User: The target is HTH cro/C1-type domain-containing protein, from Bacillota, and the binder is a small designed protein.
Target sequence: MYIGDIIKAFREEHQLSQETFAAKAGLTVSEINTLEQNFQDGSSTPVPVAIRQIKGIAQAMEQPMPVIMSQIPSNQQVVVNVVAESDQPHAK
Starting binder sequence: SLDEEIVRSLAEELTEIVKEKDPSEEKIAKVLLAVAKKLPDSFDQKMVDLFREVFRENGLDESNEVVRAIFKVLELMAN

Computed backbone of the complex, before any changes:
Amino acid sequence: MYIGDIIKAFREEHQLSQETFAAKAGLTVSEINTLEQNFQDGSSTPVPVAIRQIKGIAQAMEQPMPVIMSQIPSNQQVVVNVVAESDQPHAK
Amino acid sequence: SLDEEIVRSLAEELTEIVKEKDPSEEKIAKVLLAVAKKLPDSFDQKMVDLFREVFRENGLDESNEVVRAIFKVLELMAN
């Protein structure tokens, strides 16, 4: 099961719209919809999922982040942006 | 304990990746996923502290950007 299948199963069990789930996760509806497609258009490669998105999904499902991460299949890329704070825009 | 031995082993693996000339984000992500797969219910702040101890023993701390990024993820996983 890809992360999109995990999200969809939870939403259907709890009768949540993508909009409500996205709000609970602190993510956009577009992000949730993209993840639920499992694959990019015509691709056999699963949609990659970022650490930020996994944290939001875990929050929305009220489960520990490692529990959600443990369910992600090895062929679905998890994006960890290790080149981080020096590229971050600053408001002040 | 067995959980602490698992963490120590994965932490050593992460330190080796970080020491490479061009640390691979993909390799780092795979180790972080392995932590989650091996410790889904038991990964907590104690385990993050053990990661810090292993990193310090290997001369690594948060003056390194890659180390900072790794610990940001580990703290999210433990919280």
All structures and outcomes here are computed, not measured: they come from a model's own estimate of how well the two chains fit together. The first variant is D41Y. What does Asp41 do before the swap?

Advisor: Asp41 sits in the binder's loop after helix 2, where it only grazes the target's Val67. With tyrosine there instead, the variant is predicted to bind better, so D41Y is carried forward and becomes the current lead. Tyr41 now rests firmly against Val67, and the backbone of the binder's Leu76 gains a hydrogen bond to the target's Lys55. A likely reason is that a large aromatic ring suits a nonpolar valine better than a small charged group does.

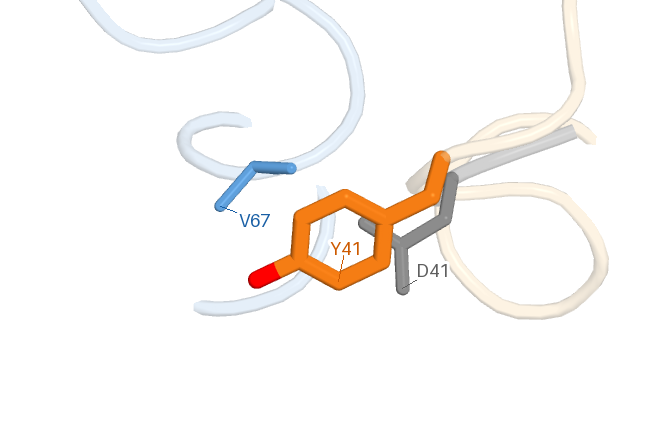
Close-up of D41Y, with the old side chain in gray, the new one in orange and the target's Val67 in blue. Here and below, any dashes link polar atoms that lie close in one sampled model; the text goes by what most predictions agree on, which may be fewer bonds.

User: On that lead, take E65M. What is Glu65 touching?

Advisor: Glu65 is in the binder's helix 4, and its side chain hydrogen-bonds to the backbone of the target's Ala84. The swap trades that polar link for a flexible, nonpolar side chain. Predicted affinity stays about level, and the current lead is unchanged. Met65 lies against Ala84, while the binder's Leu32 loses its contact with the target's Val80. Perhaps the new nonpolar contact roughly makes up for the lost hydrogen bond.

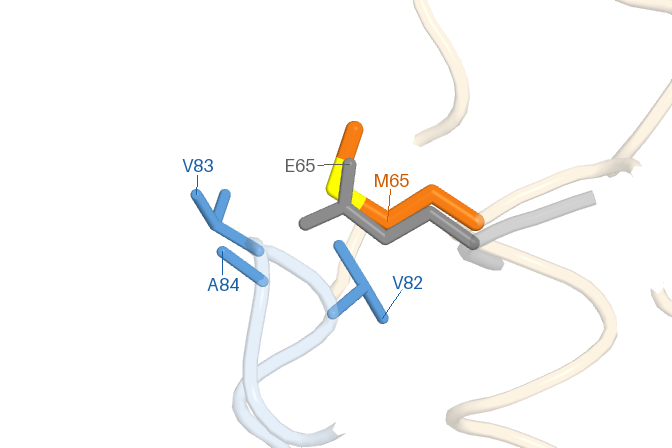
Close-up of E65M, with the target's Val82, Val83 and Ala84.

User: Next is P40D, in the loop beside Tyr41. What does the proline do there?

Advisor: Pro40 lies against the target's Val67, one nonpolar surface on another. Aspartate is of modest size too, but it carries a negative charge. The swap is predicted to be severely damaging, and the lead stays as it is. The model no longer finds a placement it trusts for the complex, so there are no new contacts to read. The probable problem is a charged group facing a nonpolar patch.

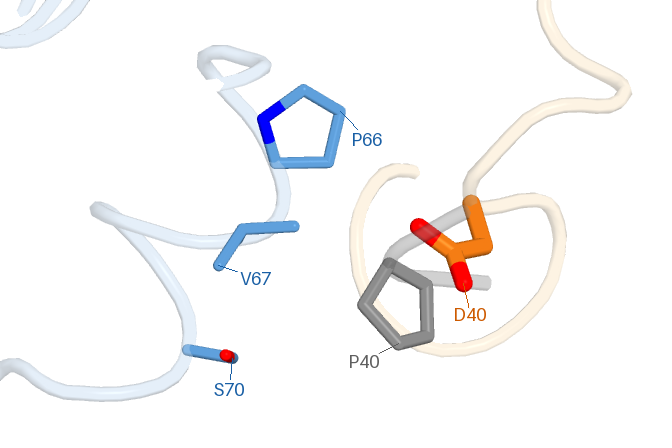
Close-up of P40D, with the target's Pro66, Val67 and Ser70.

User: And P40G, which adds no charge at all?

Advisor: It starts from the same contact between Pro40 and the target's Val67, but glycine has no side chain to offer and makes the loop more flexible. This variant, too, is expected to hurt binding badly, and it is not kept. Again the model gives no dependable arrangement of the two chains. Losing the proline's nonpolar surface, its stiffness or both could be responsible; the prediction doesn't separate them.

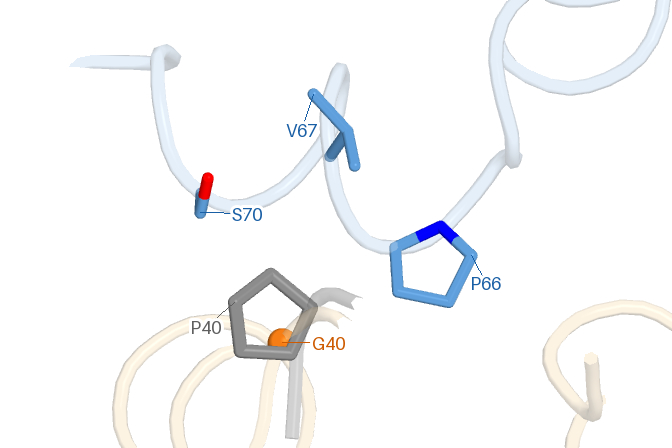
Close-up of P40G, with the target's Pro66, Val67 and Ser70.

User: Moving to helix 2, what about A29W?

Advisor: Ala29 makes slight contact with the target's Val78 and Val80. Tryptophan is far larger, and nonpolar like its surroundings. The swap is expected to reduce affinity, by a clear margin but not a collapse, so the current lead stands. Trp29 itself reaches the target's Ile51, Met69, Val78 and Val80, and Tyr41 picks up Pro64. Elsewhere the binder pays: Leu32 lets go of Val80, Leu33 of Val78, and Lys37 loses its hydrogen bond to the backbone of Ser70. The bulky ring probably gains its own contacts at its neighbours' expense.

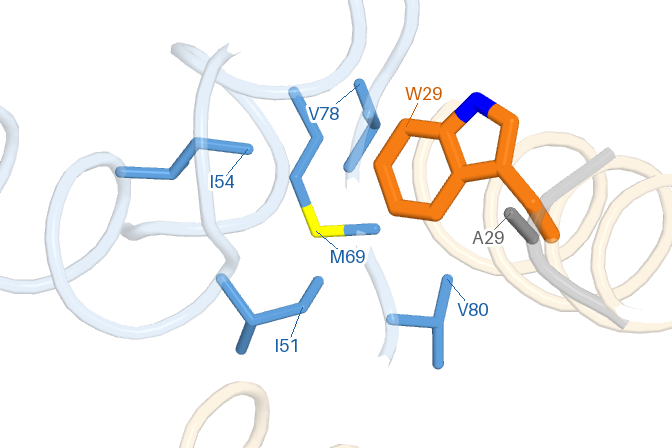
Close-up of A29W, with the target's Ile51, Ile54, Met69, Val78 and Val80.

User: Back in the loop, P40W puts a large nonpolar side chain where the proline rests on Val67. How does it fare?

Advisor: Predicted affinity falls steeply, and the lead keeps its proline. Trp40 does meet the target, touching Pro66, Val67 and Ser70, and the binder's Ala29 now sits against Val78. But Tyr41 loses Val67, Ile28 loses Val82 and Leu32 loses Val80. The likeliest reading is that tryptophan is too big for this spot and pushes good neighbouring contacts aside.

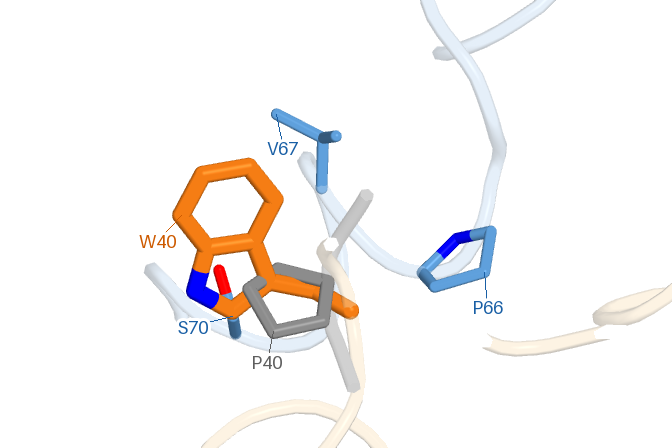
Close-up of P40W, with the target's Pro66, Val67 and Ser70.

User: L32V looks like a gentle change, from one nonpolar side chain to a slightly smaller one. What does Leu32 hold?

Advisor: Leu32, in helix 2, lies against the target's Val80. Despite the similar chemistry, the variant is predicted to bind far worse, and the swap is dropped. The model offers no reliable pose for it. Valine is shorter and may not fill the space leucine does, though a single contact with Val80 hardly explains so large a fall.

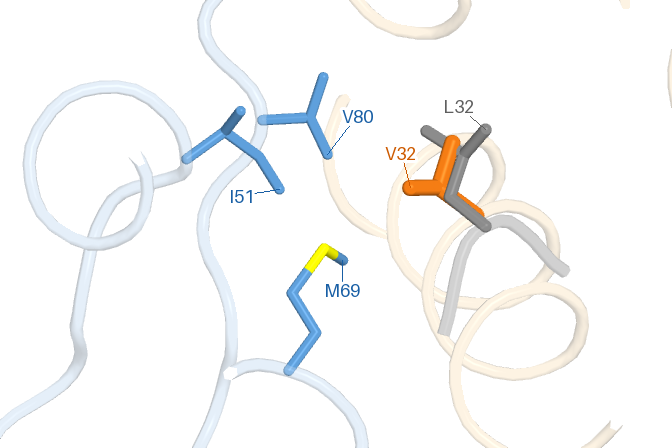
Close-up of L32V, with the target's Ile51, Met69 and Val80.

User: Now A36K, further along helix 2. What surrounds Ala36?

Advisor: The target's Pro66 and Met69, both nonpolar, with the small alanine tucked against them. Lysine brings a long side chain and a positive charge. The swap is predicted to be strongly damaging, so Ala36 remains in the lead. No trustworthy pose comes back, which leaves the new contacts unknown. A long, charged group seems a poor match for a close nonpolar contact.

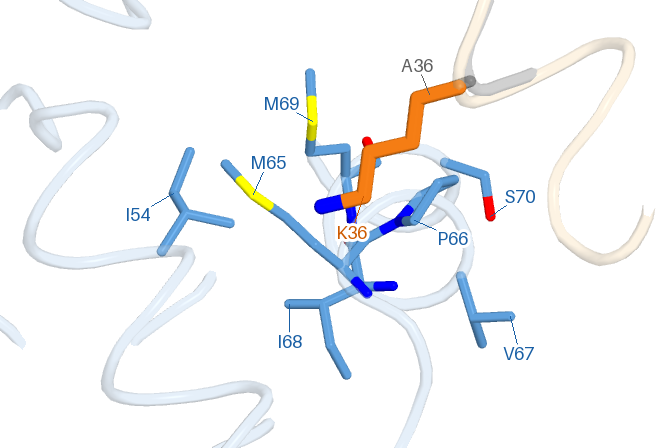
Close-up of A36K, laid onto the earlier design's pose, with the target's Ile54, Met65, Pro66, Val67, Ile68, Met69 and Ser70.

User: What if the same alanine is trimmed instead, with A36G?

Advisor: Glycine removes the only side-chain group that Ala36 has to set against Pro66 and Met69. The variant is predicted to bind worse, a plain loss but a smaller one than with lysine, and the lead does not change. Gly36 has only faint contact with the target's Pro66, Met69 and Ser70. Ala29 gains Val78 and Met77 gains Met65, yet these don't make up the difference. Even alanine's small nonpolar surface appears to be worth having here.

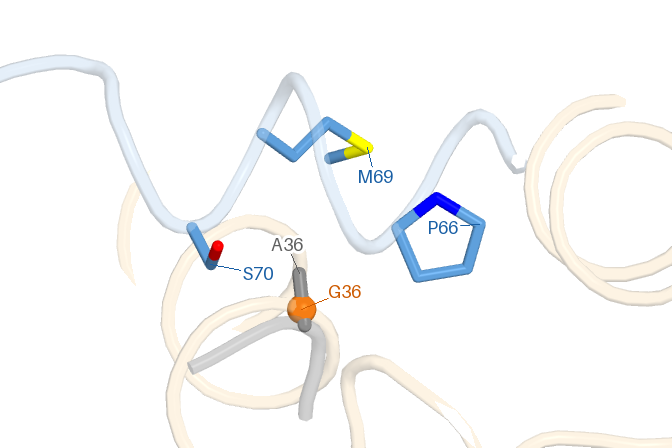
Close-up of A36G, with the target's Pro66, Met69 and Ser70.

User: At the far end of helix 4, consider L76D. What is Leu76 doing in the current lead?

Advisor: Its side chain lies along the target's Lys55, and its backbone hydrogen-bonds to that same lysine. The swap puts a negative charge in place of a greasy side chain. It is predicted to be advantageous, so L76D joins D41Y in the current lead. Asp76 still touches Lys55 and now forms a salt bridge with it, while the backbone hydrogen bond is no longer seen. Opposite charges meeting is the natural explanation.

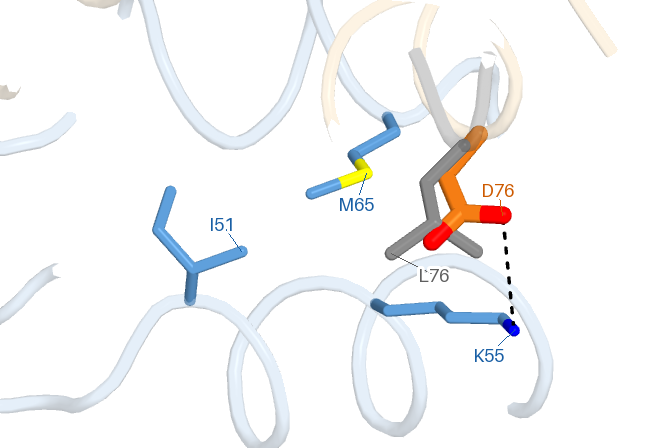
Close-up of L76D, with the target's Ile51, Lys55 and Met65.

User: With both swaps in place, try E25R. What does Glu25 contribute?

Advisor: Glu25, near the start of helix 2, lies along the target's Val80, Asn81 and Val82, and its side chain hydrogen-bonds to the backbone of Val82. Arginine is longer and reverses the charge. Predicted affinity drops sharply, and Glu25 stays. The model can't place this variant with any certainty. The loss of glutamate's hydrogen bond is a plausible part of the cause.

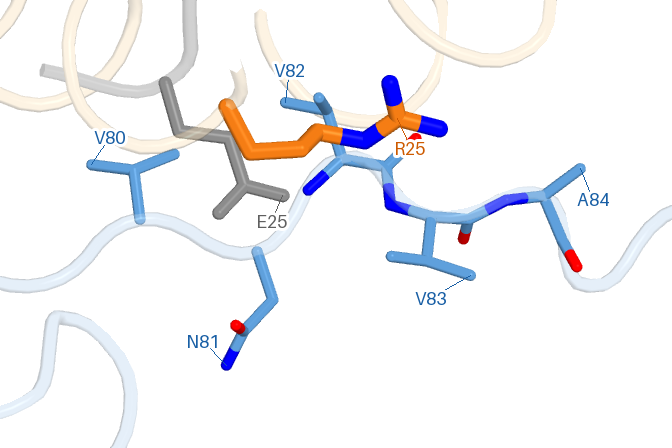
Close-up of E25R, laid onto the earlier design's pose, with the target's Val80, Asn81, Val82, Val83 and Ala84.

User: Position 65 again, this time E65P. Is Glu65 still bonded to Ala84?

Advisor: Not in this lead, where it merely brushes Ala84. Proline is stiff and uncharged, and often awkward within a helix. Here the swap is predicted to be tolerated, with no real change in affinity, and the lead keeps its glutamate. Pro65 has only a slight contact with the target's Val82. With so little touching the target before or after, there is probably not much to lose.

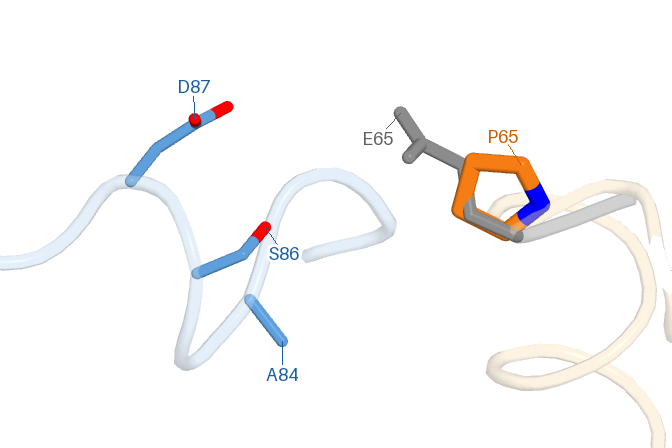
Close-up of E65P, with the target's Ala84, Ser86 and Asp87.

User: L32F returns to a position where valine was tried. What does Leu32 touch now?

Advisor: In the current lead it has light contact with the target's Met69 and Val80. Phenylalanine is larger and aromatic but still nonpolar. The variant is expected to bind about as well as the lead, which is left as it was. Phe32 rests more fully on Val80. Glu25 shifts from Val82 to Val83, with a hydrogen bond to the backbone of Val83, and the binder's Val66 loses Val82. Gains and losses seem to balance, and this position appears to accept a bigger nonpolar group more readily than a shorter one.

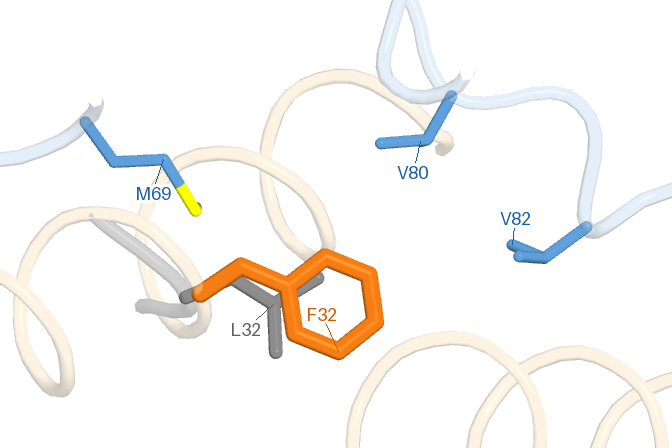
Close-up of L32F, with the target's Met69, Val80 and Val82.

User: The neighbouring residue gets the same treatment in L33F. What is Leu33's role?

Advisor: Leu33 sits against the target's Met69 and Val78, in the middle of the nonpolar contact made by helix 2. The swap is predicted to be highly damaging, and leucine is retained. Phe33 keeps both contacts and adds Ile72, but Glu25 loses Asn81 and Ala29 loses Val80. The wider ring may be more than this spot can take without disturbing the rest of the helix.

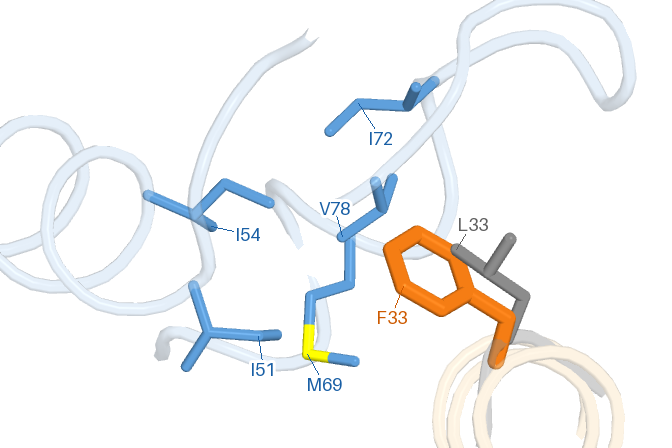
Close-up of L33F, with the target's Ile51, Ile54, Met69, Ile72 and Val78.

User: K19R is on helix 1. Does Lys19 reach the target?

Advisor: No, it has no lasting contact with the target, and the swap keeps the positive charge. Predicted affinity is essentially unchanged, so the lead stays put. Arg19 doesn't reach the target either. A like-for-like charge away from the interface would be expected to matter little.

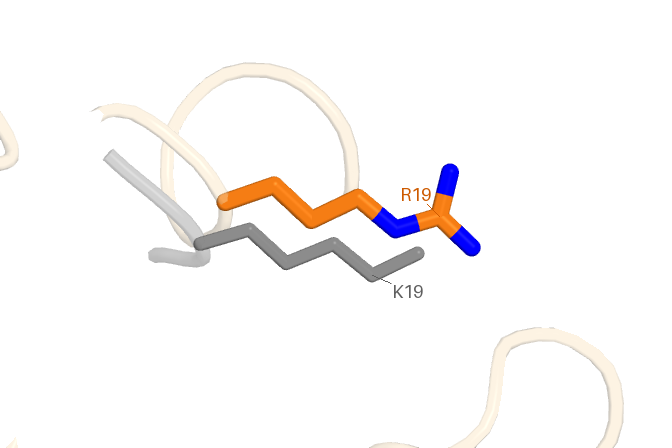
Close-up of K19R, where no target residue is close enough to be drawn.

User: Then A36F, which fills the alanine's place beside Pro66 and Met69 with a nonpolar ring. What follows?

Advisor: The variant is predicted to bind much worse, and Ala36 is kept once more. The model finds no pose it can stand behind, so the ring's contacts can't be described. Since phenylalanine is nonpolar, charge can't be the trouble; its size probably is.

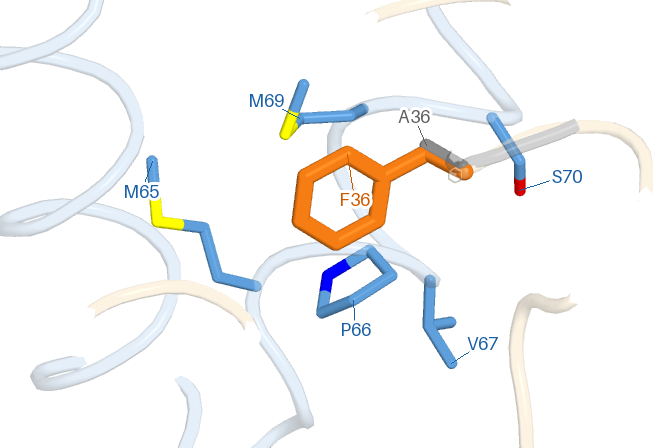
Close-up of A36F, laid onto the earlier design's pose, with the target's Met65, Pro66, Val67, Met69 and Ser70.

User: And F43E, in the loop after Tyr41?

Advisor: Phe43 makes only a passing contact with the target's Pro66, and glutamate would replace its aromatic ring with a charge. The swap is expected to hurt badly, and it isn't adopted. Glu43 has no steady contact with the target, and helix 2 loses ground: Glu25 leaves Asn81, Ile28 leaves Val82 and Ala29 leaves Val80. The slight contact with Pro66 doesn't account for such a drop. Phe43 may matter more for holding the binder's own shape, but that is a guess.

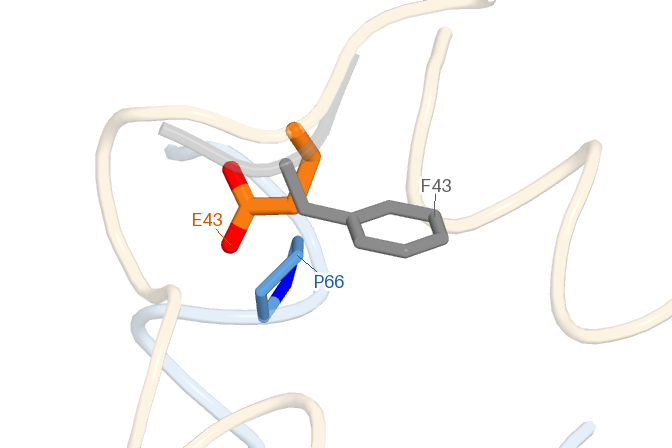
Close-up of F43E, with the target's Pro66.

User: Which design leads at the end, and how does it compare with the start?

Advisor: The best design is the starting binder with D41Y and L76D. It is predicted to bind far better than the start, with a pose the model trusts, though whether it binds in reality is unknown.
Final binder sequence: SLDEEIVRSLAEELTEIVKEKDPSEEKIAKVLLAVAKKLPYSFDQKMVDLFREVFRENGLDESNEVVRAIFKVLEDMAN

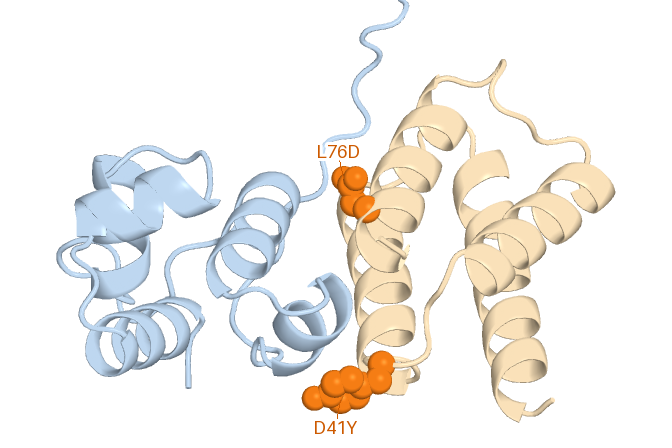
The whole final complex, with the target in pale blue, the binder in pale orange and the side chains changed from the start, Tyr41 and Asp76, as orange spheres.

User: So what does this target want from a binder?

Advisor: The predictions favor a mostly nonpolar surface, closely fitted, with a few polar groups in the right places.

Helix 2 carries much of it. Position 36 favors alanine against the target's Pro66 and Met69: glycine gives up contact, while lysine and phenylalanine do worse still. Position 33 favors leucine over phenylalanine, and position 29 a small residue over tryptophan. Position 32 accepts leucine or phenylalanine but not valine. Position 25 favors glutamate, which can hydrogen-bond to the target's backbone around Val82; arginine is a poor substitute.

In the loop, position 40 favors proline against Val67, since aspartate, glycine and tryptophan all fail badly in the model. Position 41 favors tyrosine over aspartate, and position 43 an aromatic ring over a negative charge, though the contacts don't show why.

On helix 4, position 76 favors an acid that can pair with the target's Lys55. The binder's Lys72 sits near that same lysine, an unhelpful pairing of like charges that no variant tests. Val66, Ala69, Val73 and Met77 add nonpolar contacts, also untested. Positions 65 and 19 look forgiving, at least for the swaps tried.

What to avoid, then, is charge facing the nonpolar patch around Pro66, Val67 and Met69, and bulk where a small or compact residue already fits. A large side chain can gain contacts of its own and still be predicted to weaken the whole, as A29W, P40W and L33F all suggest.